User: Which surface of the target does this nanobody cover? The target is a MafI family immunity protein from Hafnia, possibly just one domain.

Target: MNIKYQEIENHLSSLLKALEQIFSSSEIAEVHEFIDYGEYGCALDTVMDIITDENKIINNYVLTKIINIYIIMDLDFDIARNKLSKYIIE

Starting nanobody: QVQLVESGGGVVQTGDSLMLSCTVSGHISIVIIKGWFRQTPRKQREFVAAIDLVEDKPIYGNSVKGRFTVSRDNAKNMVYLRMNSLKPEDTAVYFCAVFGLEPVTSIRYTLEVYWGQGTQVTVSS

The predicted pose of the binder on its target:
Amino acid sequence: MNIKYQEIENHLSSLLKALEQIFSSSEIAEVHEFIDYGEYGCALDTVMDIITDENKIINNYVLTKIINIYIIMDLDFDIARNKLSKYIIE
Amino acid sequence: QVQLVESGGGVVQTGDSLMLSCTVSGHISIVIIKGWFRQTPRKQREFVAAIDLVEDKPIYGNSVKGRFTVSRDNAKNMVYLRMNSLKPEDTAVYFCAVFGLEPVTSIRYTLEVYWGQGTQVTVSS
């Protein structure tokens, strides 16, 4: 029960840490607020929107963390694949 | 050129154990995740278990946590799924999947997901 939500939160927190060199402090704070309120879907959507709207460049480490979160939340990871196809670098 | 071949499926009884194997052949530039998904005719494909190769950690679906174990053998290029305490609701076609990054340019990659053909697991009541 809480173990599932804690696992999702741990993955999201790990993703947010990986994004510290890519996102601004205000972008990090926005995502962090959703995590703090237990709004994990909104947190993930916000990450995806920031990457695509602000044309952020990500690496395989960030991508892997995003895919993991889609997987553990039973979301369609093809959505992540399609949205991020332009933004992956080494 | 990349092929994933599952084996080890079959018909078993409730409470039994079964081990699935997946042999990965061909070249994948960067492998980031290896794992298992399953599908019944009436449901969308469901995540079962995977290994995050970037952090070298297993990830499990809620319905199988504590009962299934994912592992790998790098020397044989194999990934395994040990299934314990099987239930009728575990009946499905099980697919091996590999998530890889393939170069598009010298600095850009695309995510590719490679799938096996599936192996049937049937758990009788």

Reply: It covers a mostly helical face, where the target's L63, I67, I71 and F77 form a hydrophobic patch bordered by polar residues, and reaches the terminal loop around K86 to E90. Numbering is sequential along each chain, with no antibody scheme. All structures and outcomes here are computed rather than measured, with each swap's effect inferred from a predicted interface.

User: What does L111F do in the binder's CDR3?

Reply: It comes out about level with the start in the prediction. Leucine rests against the target's I67 and R81, with a backbone hydrogen bond to R81. Phenylalanine also reaches the target's L63 but loses that bond, so gain and loss may cancel. Leucine stays.

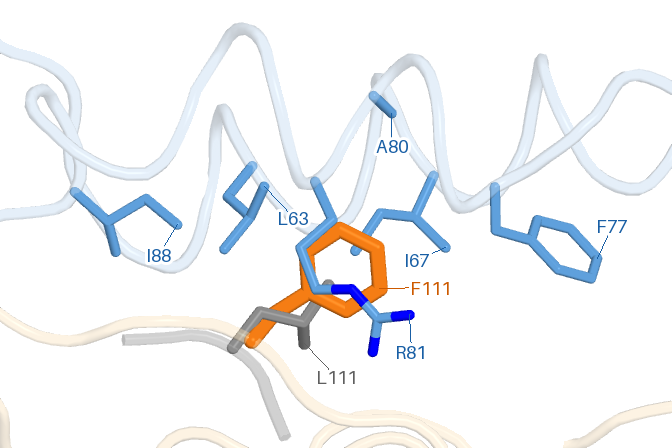
L111F is shown with the old side chain gray, the new one orange, and target residues including L63, I67 and R81 blue. Throughout, dashed lines are the polar contacts of just the one model drawn; only those that persist from model to model count as bonds in the text.

User: What about I30R in CDR1?

Reply: This design comes out ahead and becomes the best design so far. Isoleucine only grazes the target's N60, whereas the long, positive arginine forms a salt bridge with the target's E90. That charge pair probably explains the gain.

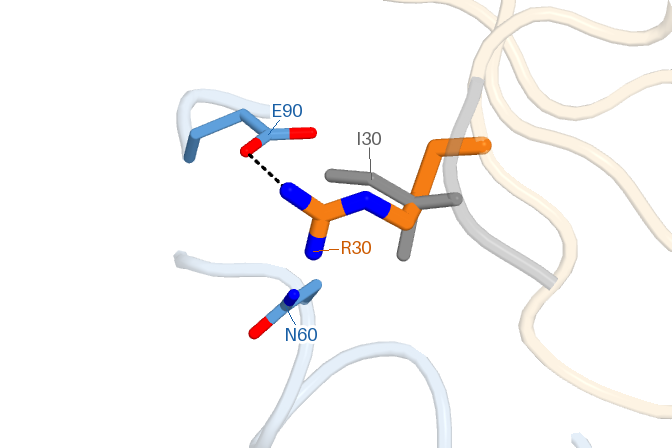
I30R is shown with the target's N60 and E90.

User: How does E55W/F99Y fare on top of that?

Reply: It falls far behind in the prediction and is dropped. In CDR2, tryptophan gives up glutamate's salt bridge to the target's K65, although it lies against Y61 and K65 and hydrogen bonds to T64 and the Y61 backbone. In CDR3, tyrosine keeps phenylalanine's contacts with the target's I67 and F77 but loses I71. Either the missing charge or a hydroxyl on a greasy patch could be costly, and the two cannot be separated.

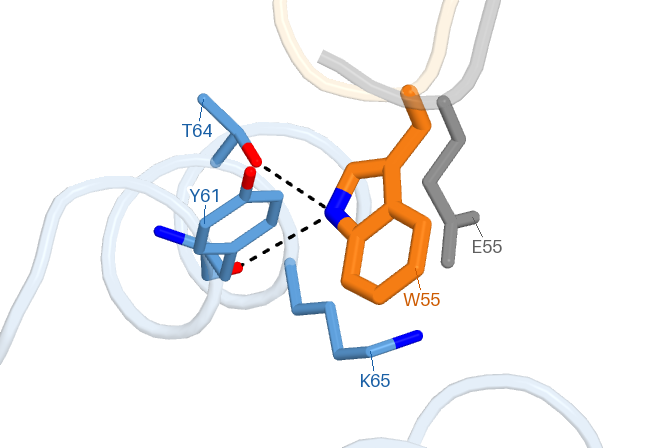
E55W appears beside the target's Y61, T64 and K65.

User: And K57I/L111F?

Reply: The pair comes out ahead, and both swaps join R30 in the best design so far. CDR2 position 57 has no steady target contact before or after. At 111, the larger ring keeps leucine's contacts in this design, the target's L63, I67 and R81, and adds A80. The binder's I33 also gains the target's I71. Fuller packing may help, but L111F alone was level earlier and K57I is untested alone, so neither gets the credit.

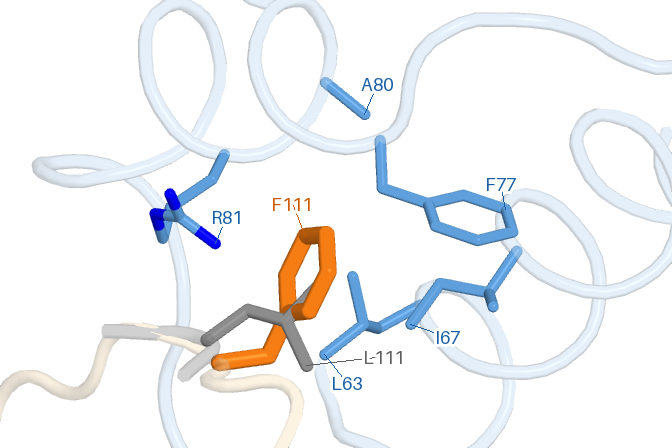
L111F is shown among the target's L63, I67, F77, A80 and R81.

User: What happens with E55T/L101Y?

Reply: The prediction puts it far behind, so neither swap is kept. The short threonine loses glutamate's hydrogen bond to the target's Y61 and salt bridge to K65, and the binder's neighbouring V54 loses its hold on Y61 and T64. In CDR3, tyrosine settles against the target's N60 and L63, which leucine only brushed. This second setback involving the binder's E55 suggests that it matters, though another swap again clouds the cause.

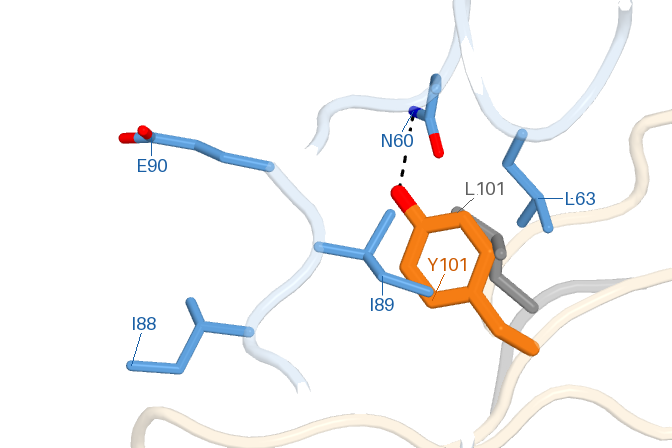
L101Y is shown with the target's N60, L63 and I88 to E90.

User: Does I107V in CDR3 change anything?

Reply: It comes out about even, and isoleucine stays. Both side chains merely skim the target's I88 and I89, so removing a methyl group probably has little to disturb.

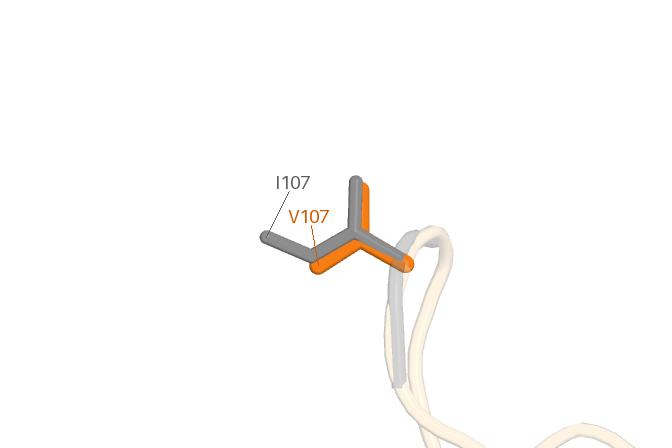
I107V is shown with no target residue near enough to draw.

User: What does the reversal R30I do?

Reply: It comes out behind the best design so far. The salt bridge to the target's E90 disappears, and isoleucine finds no lasting contact in its place. The binder's L101 gains the target's I88, apparently without making up the loss. Arginine stays.

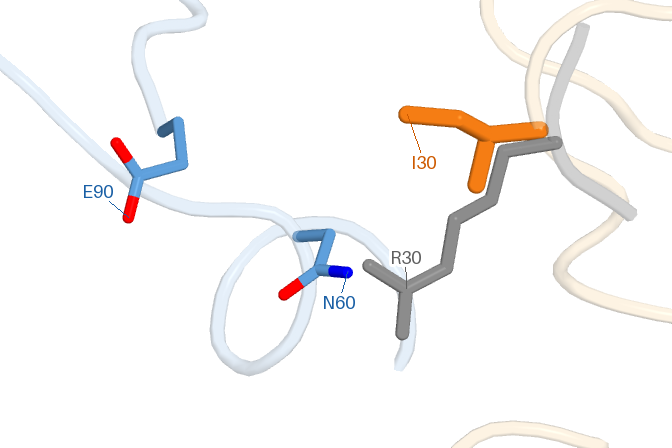
R30I appears with the target's N60 and E90.

User: How about I32L in CDR1?

Reply: This swap moves ahead in the prediction and is carried forward. Isoleucine sits only lightly against the target's L63, T64 and I67, while leucine makes firm contact with L63. The two are the same size, so moving the branch farther from the backbone probably gives a better fit to this helix.

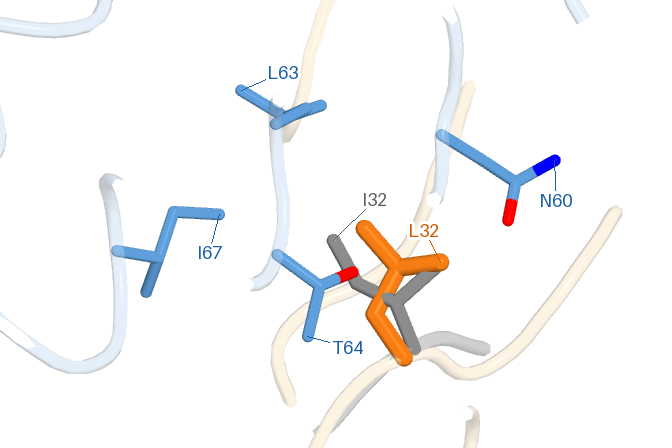
I32L is shown beside the target's N60, L63, T64 and I67.

User: What comes of F111H?

Reply: The design lands far behind, and phenylalanine stays. Histidine still meets the target's L63 and R81 and adds hydrogen bonding to R81, but loses I67 and A80. The binder's I33 and F99 also lose the target's I71. The smaller, polar ring seems a poor match for this hydrophobic site, even with new hydrogen bonds.

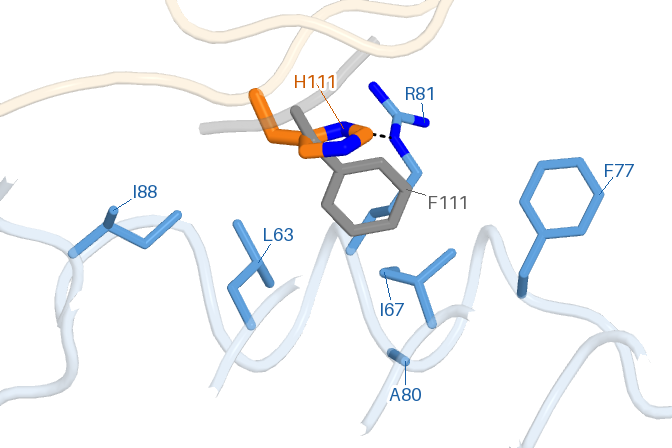
F111H appears among target residues including L63, I67, A80 and R81.

User: And L32E?

Reply: It comes out far behind in the prediction, so leucine stays. Glutamate trades packing against the target's L63 for a hydrogen bond to T64, while the binder's I33 loses the target's I71 and V54 of the binder loses T64. Placing a charge beside the hydrophobic patch probably costs more than that bond returns.

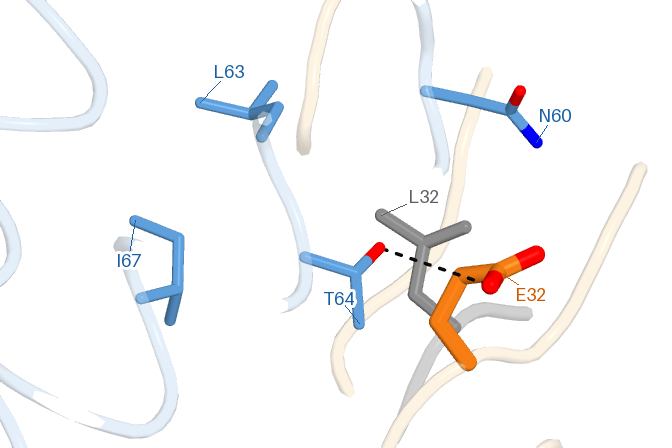
L32E is shown with the target's N60, L63, T64 and I67.

User: How does F99M do?

Reply: It finishes behind the best design so far and is dropped. Phenylalanine spans the target's I67, I71 and F77, whereas methionine holds only I71 and F77. The binder's F111 also loses the target's A80. Hydrophobicity alone seems insufficient here, with a broad, rigid ring covering the patch better than a flexible chain.

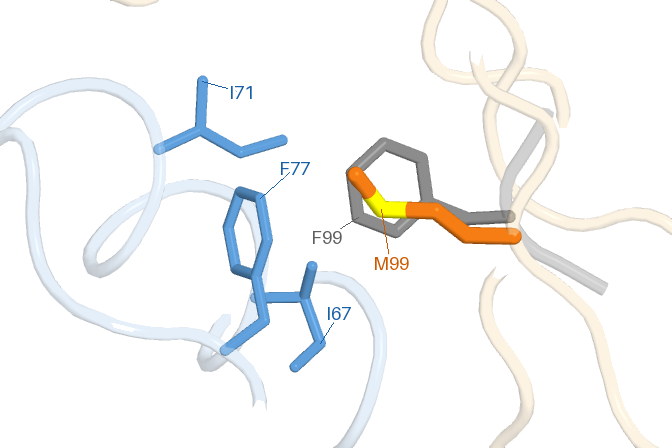
F99M is shown against the target's I67, I71 and F77.

User: What about V54Q in CDR2?

Reply: The prediction leaves it about level, so valine stays. Valine leans on the target's Y61 and T64. Glutamine lies against N60 and Y61 and hydrogen bonds to N60 and T64. This polar edge of the target appears to accept either chemistry.

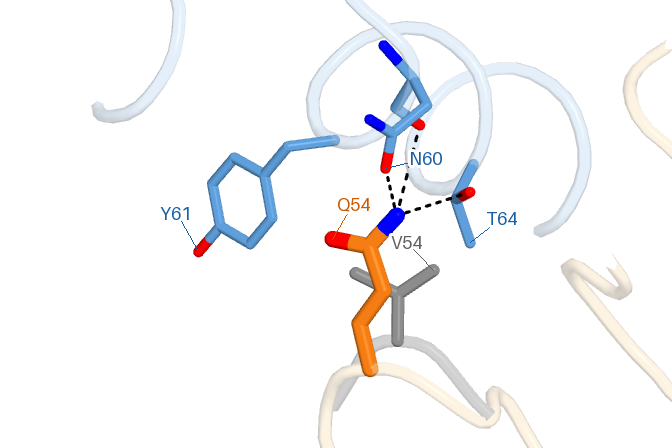
V54Q appears beside the target's N60, Y61 and T64.

User: And Y109R in CDR3?

Reply: It comes out roughly tied, and tyrosine stays. Both residues make a backbone-to-backbone hydrogen bond with the target's I88 and lie along I88 and I89. Arginine replaces tyrosine's packing and hydrogen bond at the target's E90 with a salt bridge, apparently a fair exchange.

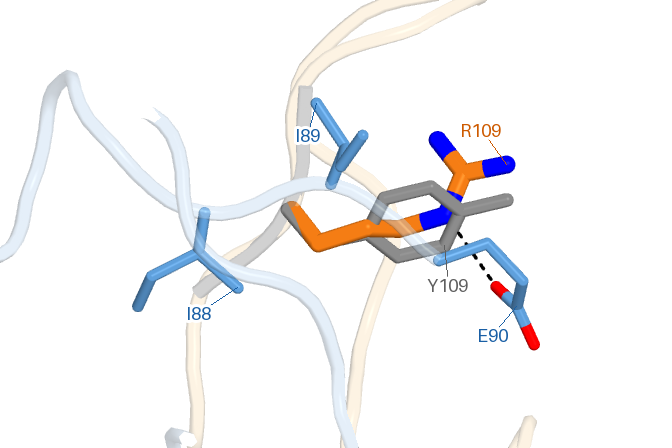
Y109R is shown with the target's I88, I89 and E90.

User: What does I59Q do in CDR2?

Reply: This design falls far behind in the prediction, and isoleucine stays. Isoleucine rests on the target's N68, while glutamine hydrogen bonds to the target's H11 and N68. Losing nonpolar packing may matter, but the contacts do not readily explain so large a drop.

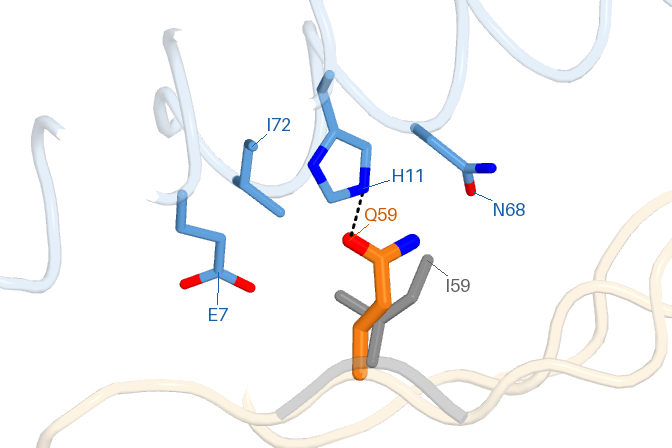
I59Q appears with the target's E7, H11, N68 and I72.

User: How does Y109E fare?

Reply: It comes out far behind and is not kept. Glutamate only brushes the target's I88 and I89, losing the backbone bond to I88 and the contacts with E90. The binder's R108 loses its bond to the target's K86 backbone, and the binder's F111 loses the target's L63 and A80. Repulsion from E90 plausibly unsettles this stretch of CDR3.

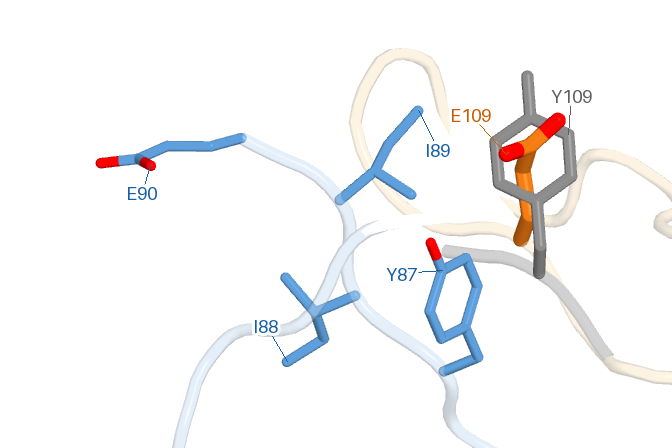
Y109E is shown beside the target's Y87, I88, I89 and E90.

User: And Y109I?

Reply: The prediction places it far behind, so tyrosine stays. Isoleucine touches the target's E90 but loses the hydrogen bond to it, the backbone bond to I88 and the packing along I88 and I89. The binder's R108 again loses its bond to the target's K86 backbone. Repulsion cannot explain this result. Tyrosine and arginine are both long and can donate hydrogen bonds to E90, which may keep the two backbones paired.

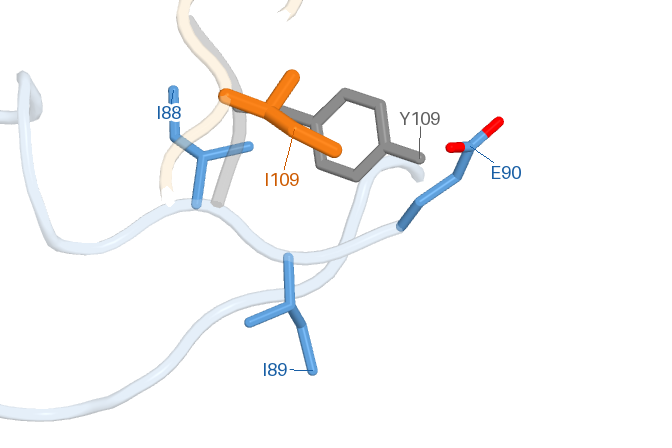
Y109I appears with the target's I88, I89 and E90.

User: Which design is best overall?

Reply: The one carrying I30R/I32L/K57I/L111F, which comes out far ahead of the start and has a confidently predicted interface.

Final nanobody: QVQLVESGGGVVQTGDSLMLSCTVSGHISRVLIKGWFRQTPRKQREFVAAIDLVEDIPIYGNSVKGRFTVSRDNAKNMVYLRMNSLKPEDTAVYFCAVFGLEPVTSIRYTFEVYWGQGTQVTVSS

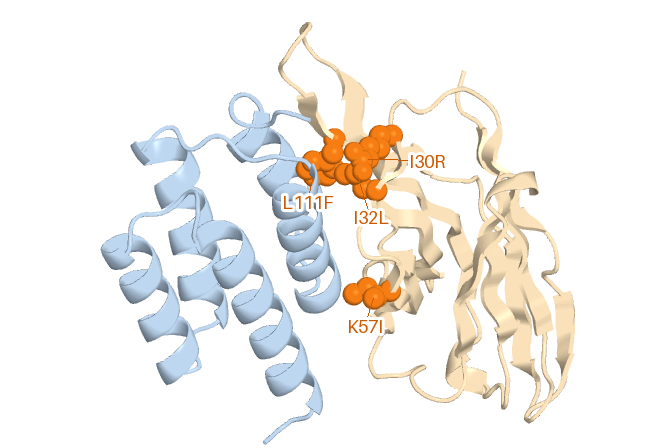
The whole final complex is shown with the target pale blue, the binder pale orange, and side chains that differ from the start as orange spheres.

User: What does this target want from a binder?

Reply: The predictions favor well-fitted hydrophobic side chains over the target's L63, I67, I71 and F77: leucine at binder position 32 and phenylalanine at 99 and 111. The binder's I33, F37, F47 and V113 also cover that patch, though no swap tests them. Isoleucine is favored over glutamine at binder position 59, against the target's N68.

Around the patch, they favor tyrosine or arginine at binder position 109, pairing with the target's I88 backbone and reaching E90. Arginine is preferred to isoleucine at binder position 30, although its salt bridge to E90 is not a steady feature of the final model. The binder's E55 is probably worth keeping opposite the target's Y61 and K65, while binder positions 54 and 107 tolerate the swaps tried.

The predictions argue against glutamate at binder positions 32 and 109, isoleucine at 109, methionine at 99 and histidine at 111. At binder positions 32, 59 and 111, they favor keeping nonpolar packing over trading it for new hydrogen bonds.